# Nanobody variants against a DUF2203 domain-containing protein

The target, a DUF2203 domain-containing protein: MGSTQGFARLFTVEEANALIPGLRPVVEELLGTFREIRAEIEEAAGQAKLPLGSPELGKHLEERAVAPRLFDKVKRLIERIHSNGCLVNGPEAGLIDFPCLFNNEIVFLCWKYGEPGIGYWHRIPDGFAGRQPLLDLSSPEEGARVH

The starting nanobody, numbered sequentially rather than by an antibody scheme: QVQLVESGGGLVQPGGSLRLSCAASGFYFILYAMNWVRQPPGKGLEWVSGIDDDGTTTTYADSVEGRFTIIRDNDKKMVYLQMTSLKTEDTAVYYCAKDPHLISPLRGNPGLLDSEGQGTQVTVSS

In silico complex, binder last:
């Protein structure tokens, strides 16, 4: 990953869908770990009498690693997901992007935790908010086919 | 709310140096790779450099490699860009951005990045 110009792997829809059963429990654990981190932040904020979201609390918690094992766990889970060549996007939302080559343009196939499989894609600048449904006119086994 | 505040830009002559700073708040800074991107006059965003979450891995656009150094300070929640041997083509507004794909920066595509700051102007002119 480090000094490469781009994505380590490009996916078809079929290849991305094949990963989802294995990714689902990893993403579920990632989301659960963030819930634990938030609970610890809320407890620490109450004890320190600092507002949630304040720069002072955020700096204190991050710099002192108030939940160091939980942050380490988040990093390991993200690395496991990234090792497949897909990318965690907004980890608290459970979003996974799969780079896909279509008509000489790299786009993202888009999966959100809870969705049954790859149903959407977006151009890289458009992000999750701009995602569009896949259209399958002829071959459900092939990669993404924009009409 | 994510806030990224860039500073340190200015007017310099070709061959000169500047150090840009970025102060970050409102997110779990230690989980995110951080990047510098720039917007030259009349052009779109260009990715400049990235640094992983703990600062051990850095990446650079070919046009700046060897001249620019990205640094982070996780204790202060700061990102820096040390620029040397500046050229007129380095003239741009420079933005600090957190990487939406976390931990390790992706080389080369500014469309992947959240662009949250106001930017700082660097002008290289004789």
């Amino acid at each position: 990953m480090g000094s490469t110009q781009g994505f380590a792997r490009l996916f078809t829809v079929e290849e991305a869908n094949a990963l989802i059963p294995g990714l689902r429990p990893v993403v579920e654990e990632l989301l659960g770990t963030f819930r634990e981190i938030r609970a610890e932040i809320e407890e620490a904020a109450g004890q320190a009498k600092l507002p949630l979201g304040s720069p002072e609390l955020g700096k204190h918690l991050e710099e002192r690693a108030v939940a160091p094992r939980l942050f380490d766990k988040v990093k390991r889970l993200i690395e496991r997901i990234h090792s497949n060549g897909c990318l965690v996007n907004g980890p608290e939302a459970g979003l996974i992007d799969f780079p896909c080559l279509f008509n000489n343009e790299i786009v993202f196939l888009c999966w959100k935790y809870g969705e049954p499989g790859i149903g959407y894609w977006h151009r890289i600048p458009d992000g999750f908010a701009g995602r569009q449904p896949l259209l399958d006119l002829s071959s459900p086994e092939e990669g993404a086919r924009v009409h | 709310q994510v806030q990224l505040v860039e500073s340190g830009g200015g007017l310099v002559q070709p061959g000169g140096s500047l150090r840009l700073s970025c102060a970050a708040s409102g997110f779990y800074f230690i989980l995110y790779a951080m990047n510098w991107v720039r917007q030259p006059p009349g052009k779109g965003l260009e990715w400049v450099s990235g640094i992983d979450d703990d600062g051990t891995t850095t990446t650079y656009a070919d046009s700046v490699e060897g001249r620019f150094t990205i640094i982070r300070d996780n204790d202060k929640k700061m990102v820096y860009l040390q620029m040397t041997s500046l050229k007129t083509e380095d003239t741009a507004v420079y933005y600090c951005a957190k990487d939406p794909h976390l931990i390790s920066p992706l080389r080369g595509n500014p469309g992947l990045l959240d662009s949250e700051g106001q930017g700082t102007q660097v002008t290289v002119s004789s």

All structures and binding changes described here were predicted computationally, and none was confirmed by measurement.

## The target's strands and neighboring helices

Our model suggested that the binder mutation H101N greatly hindered recognition of the target. H101 had rested against target L87, N89 and F108 and hydrogen-bonded to D97, whereas the variant could not be placed reliably. Asparagine can form hydrogen bonds, but probably could not replace the ring's packing.

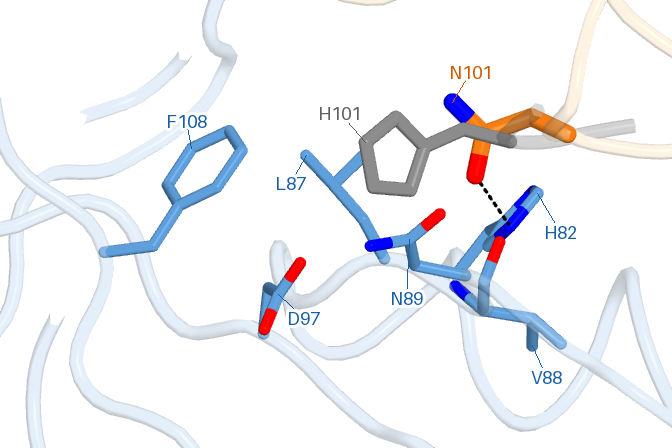
H101N near target L87, N89, D97 and F108, with the old side chain gray, the new one orange and target residues blue. Dashes in these pictures mark polar contacts in a single prediction; the description keeps to bonds found in a majority of the models.

The modeled complex indicated that D53Q with L112M bound far more loosely than the starting design, which remained the current lead. Binder D53 had formed a salt bridge with target K75, and L112 had touched target F108 and I124. No dependable binding arrangement emerged, and neither mutation could be blamed alone.

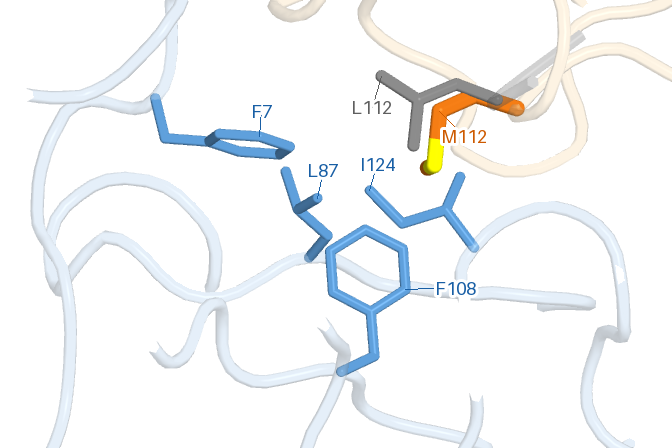
L112M near target F7, L87, F108 and I124.

Y28A with L106D was predicted to leave the binder about as able to bind as the current lead. Alanine gave up Y28's contacts with target F34, I37, I41, F71 and E92, while D106 only grazed target L87, where leucine had met both F7 and L87. The binder shifted, and its L112 lost target F108. Its L102, however, gained contact with target G90 and a backbone hydrogen bond to V88, possibly compensating. Neither mutation was kept.

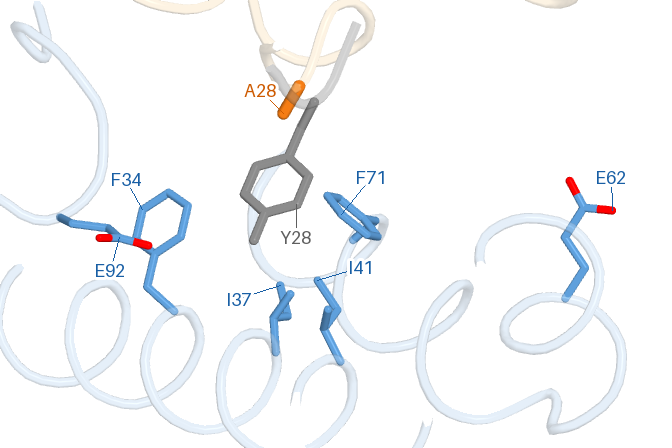
Y28A near target F34, I37, I41 and F71.

H101A with L106Y produced much looser predicted binding than the current lead, and the binder's placement became uncertain. Alanine removed the ring that had bonded to target D97, while tyrosine added bulk where leucine had met target F7 and L87. The H101N result made the histidine a likely cause, although this pair did not isolate it.

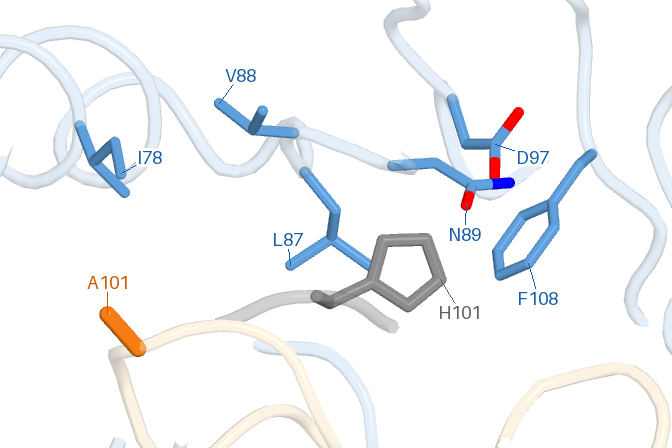
H101A, superimposed on the earlier design's pose, near target L87, N89, D97 and F108.

With H101R, the target was expected to be held far more weakly. Again, no credible complex was found. Arginine is longer than histidine and more consistently charged, so attraction to target D97 apparently could not substitute for a compact ring fitting against L87, N89 and F108.

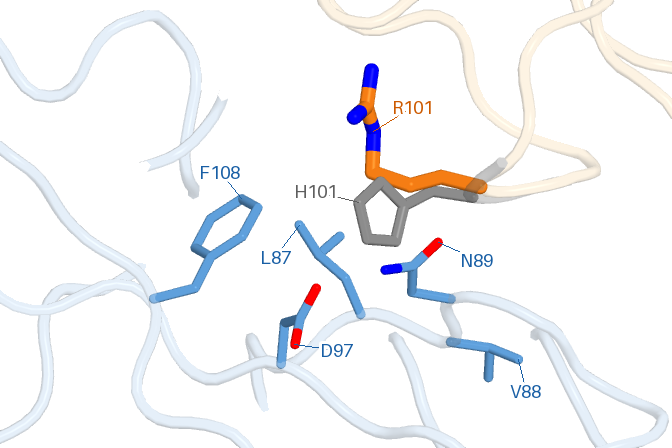
H101R near target L87, N89, D97 and F108.

## Around target K75 and the N-terminal loop

Our model suggested that D53Y greatly enhanced recognition, and this variant became the current lead. The salt bridge to target K75 gave way to tyrosine packing against that lysine, whose long hydrocarbon stem can suit an aromatic ring. The binder also shifted: its L102 gained target F34 and a backbone hydrogen bond to V88, while its L106 lost target L87 and its L112 lost target F108. The gains apparently outweighed both these losses and a new approach of like charges, binder D75 and target E62.

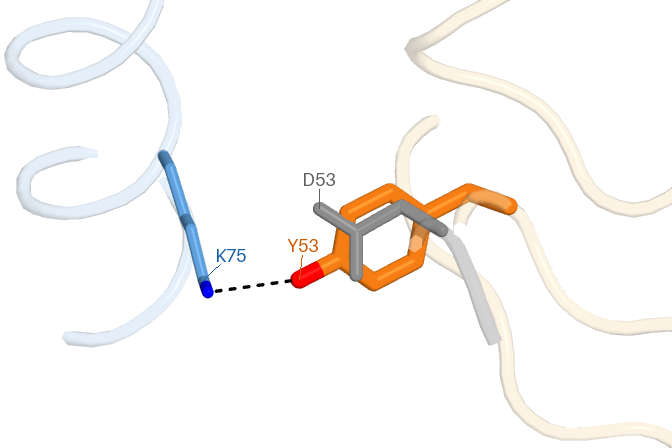
D53Y beside target K75.

In the modeled complex, R107L loosened binding sharply relative to the current lead. Both arginine and leucine lay against target G6 and F7, so the contacts did not explain the loss. One possibility is that the loop's backbone favored a polar partner.

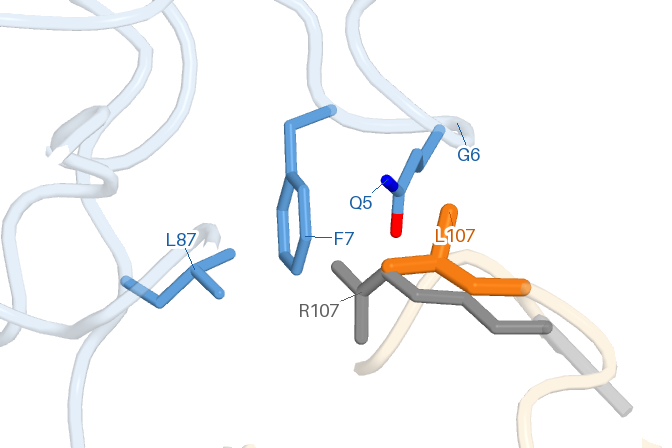
R107L near target Q5, G6, F7 and L87.

The I103L variant was predicted to be better able to bind, and it became the current lead, retaining D53Y. Both side chains touched target K75 and I78. Leucine branches farther from the backbone than isoleucine and may have fitted this helix more comfortably, though the unchanged contacts could not establish that.

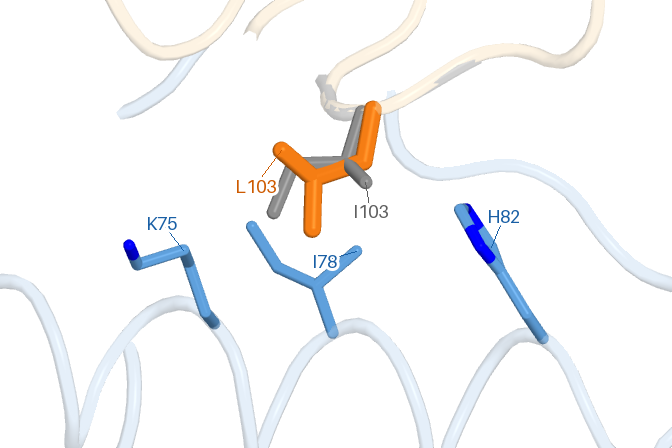
I103L near target K75, I78 and H82.

Compared with that lead, L103T produced far looser computed binding. Leucine had covered target K75 and I78, but the threonine variant had no trustworthy placement. Threonine is smaller, polar and branched near the backbone, so it probably covered this nonpolar patch poorly.

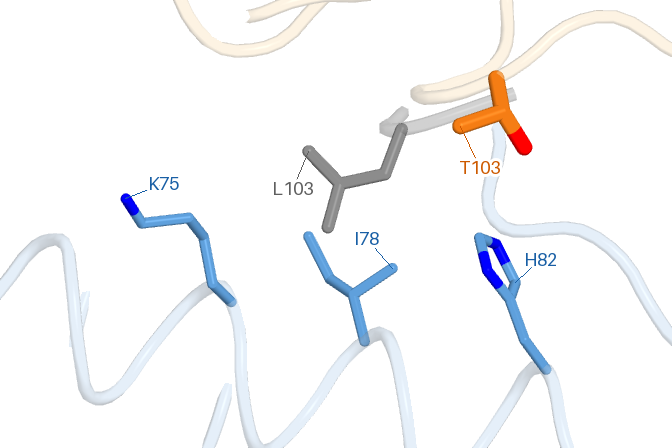
L103T, superimposed on the earlier design's pose, near target K75, I78 and H82.

## The helical face and the region around target I124

With Y28F and P100R together, the target was expected to be held more tightly, and both entered the current lead. Binder F28 kept tyrosine's contacts with target F34, I37, F71 and P91 and added R38 and I41. Binder R100 exchanged proline's backbone hydrogen bond with target G90 for packing against N89 and a hydrogen bond to the backbone of I124. A less polar ring and a far-reaching donor were both plausible benefits, but this variant did not separate them.

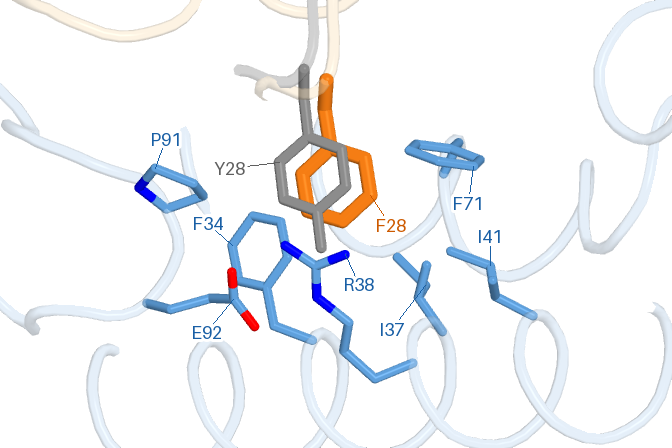
Y28F near target F34, I37, R38, I41, F71 and P91.

Our model suggested that L106P had little effect on recognition, and it was not kept. Neither leucine nor proline made lasting contact with the target at this stage, which probably explained why even a backbone-restricting residue was tolerated.

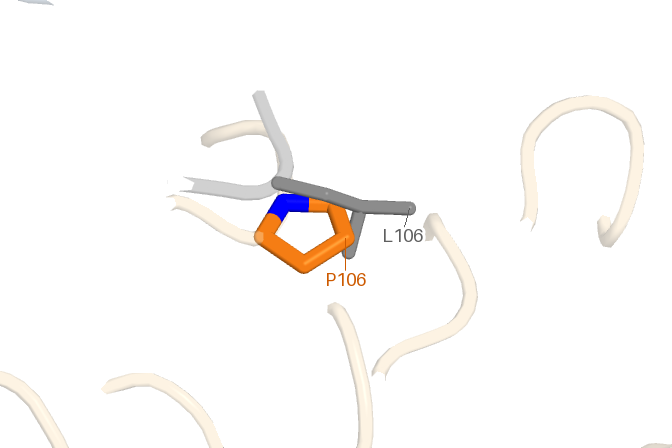
L106P, with no target residue close enough to be drawn.

The modeled complex indicated that R100P with L106P bound far more loosely than the current lead. Binder P100 recovered the backbone hydrogen bond to target G90 but lost arginine's contacts with N89 and I124. Because L106P alone had been roughly neutral, losing arginine was the likelier cause, although the prolines might have acted jointly on the loop.

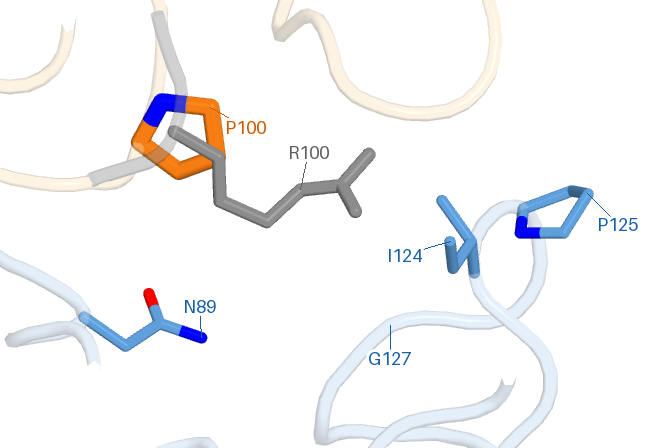
R100P near target N89, I124, P125 and G127.

I30V was predicted to leave the binder about equally able to bind, and the current lead stood. The shorter valine lost isoleucine's contact with target F71. Elsewhere, binder Y32 and R100 gained contacts with target G90, while R100 lost target N89 and binder L102 lost target P91. These exchanges may have balanced out.

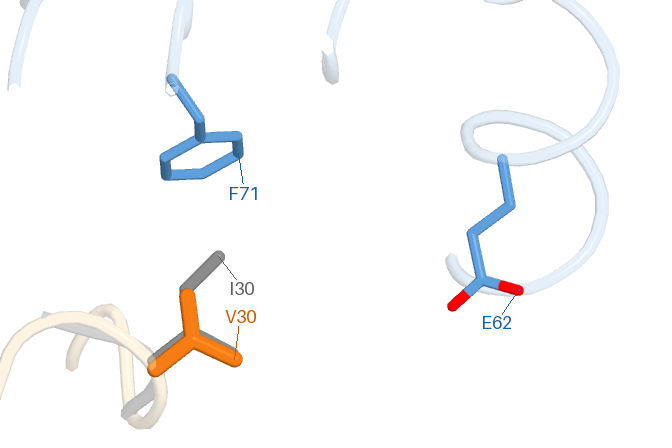
I30V near target E62 and F71.

R100K produced roughly equivalent predicted binding and was not carried forward. Lysine lost arginine's packing against target N89 but hydrogen-bonded to the backbones of both I124 and P125. Together with the proline result, this suggested that the position favored a long, positively charged donor able to reach the target's backbone.

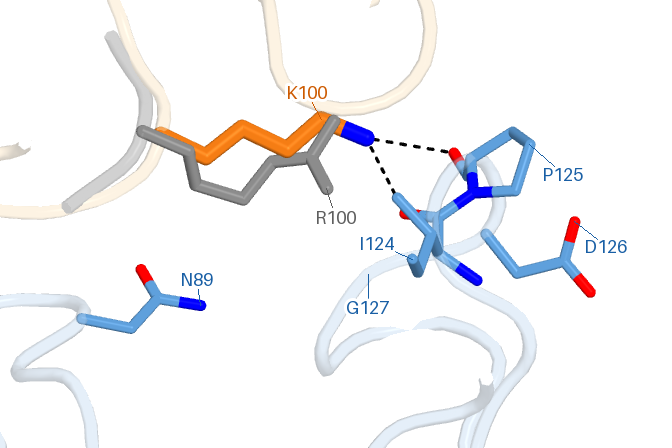
R100K near target N89, I124, P125 and D126.

## The patch at target V74 and the loop at G6

With L31E, the target was expected to be held much more weakly. Binder L31 had nestled among target F34, F71, V74 and K75, and the variant could not be positioned with confidence. Burying a carboxylate among these largely nonpolar groups probably cost more than the nearby lysine could repay.

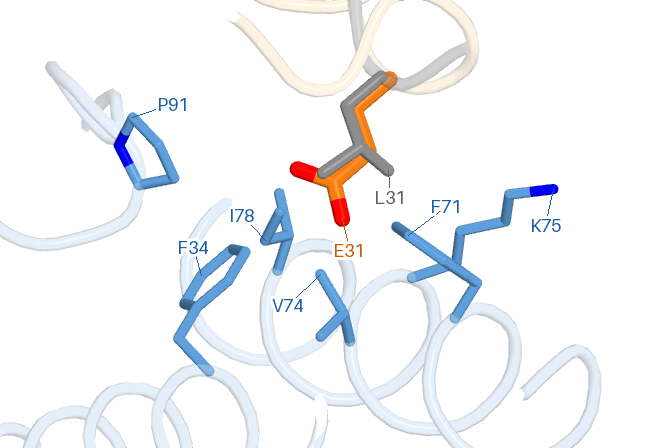
L31E, superimposed on the earlier design's pose, near target F34, F71, V74 and K75.

Our model suggested that R107G hindered recognition, so the current lead was retained. In that lead, R107 hydrogen-bonded to the backbone of target G6 and lay against F7. Glycine kept neither contact, and binder L102 also lost target F34. Since leucine had fared poorly here too, arginine's combination of reach and polarity seemed useful.

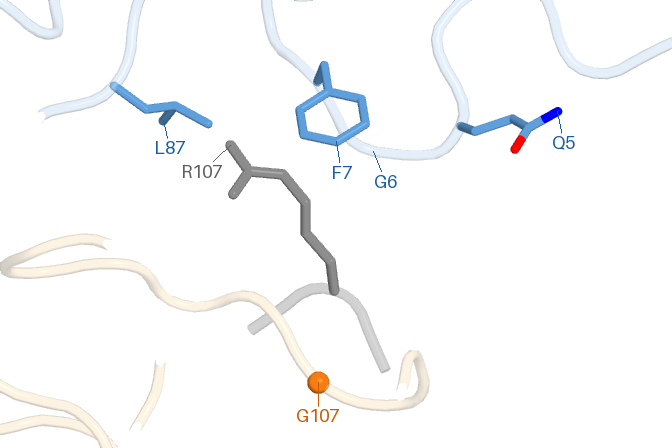
R107G near target Q5, G6, F7 and L87.

## The interface as a whole

The best design overall carried Y28F, D53Y, P100R and I103L. It was predicted to bind far better than the starting nanobody, with a confidently modeled interface.

Its sequence: QVQLVESGGGLVQPGGSLRLSCAASGFFFILYAMNWVRQPPGKGLEWVSGIDYDGTTTTYADSVEGRFTIIRDNDKKMVYLQMTSLKTEDTAVYYCAKDRHLLSPLRGNPGLLDSEGQGTQVTVSS

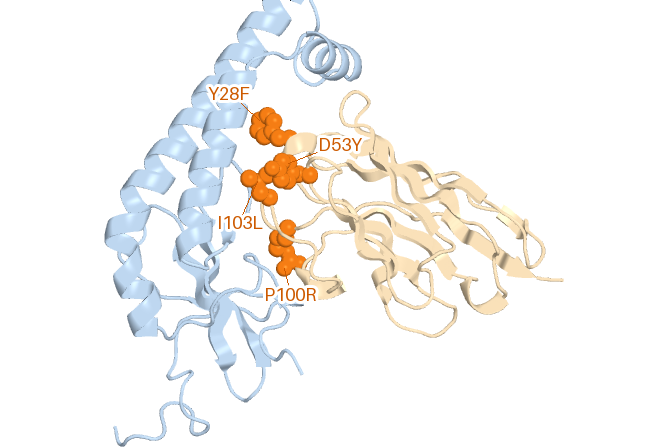
The whole final complex, with the target pale blue, the binder pale orange and side chains that differ from the start as orange spheres.

Against the target's helices, the predictions favored nonpolar and aromatic binder residues: leucine at 31, tyrosine over aspartate at 53, and leucine over isoleucine or threonine at 103. Binder F28 covered the patch around target F34 and F71, although its own benefit was never isolated and alanine was tolerated there in one pair. Binder L102, never varied, linked the helices to the strand at target V88.

At the polar contacts, the predictions favored binder histidine at 101 beside target D97, arginine or lysine at 100 to reach the backbone of target I124, and arginine at 107 beside target G6 and F7. Binder positions 30 and 106 appeared more tolerant. The modeling argued against replacing H101 or R107, placing a negative charge at 31, using a small polar residue at 103, or returning to proline at 100.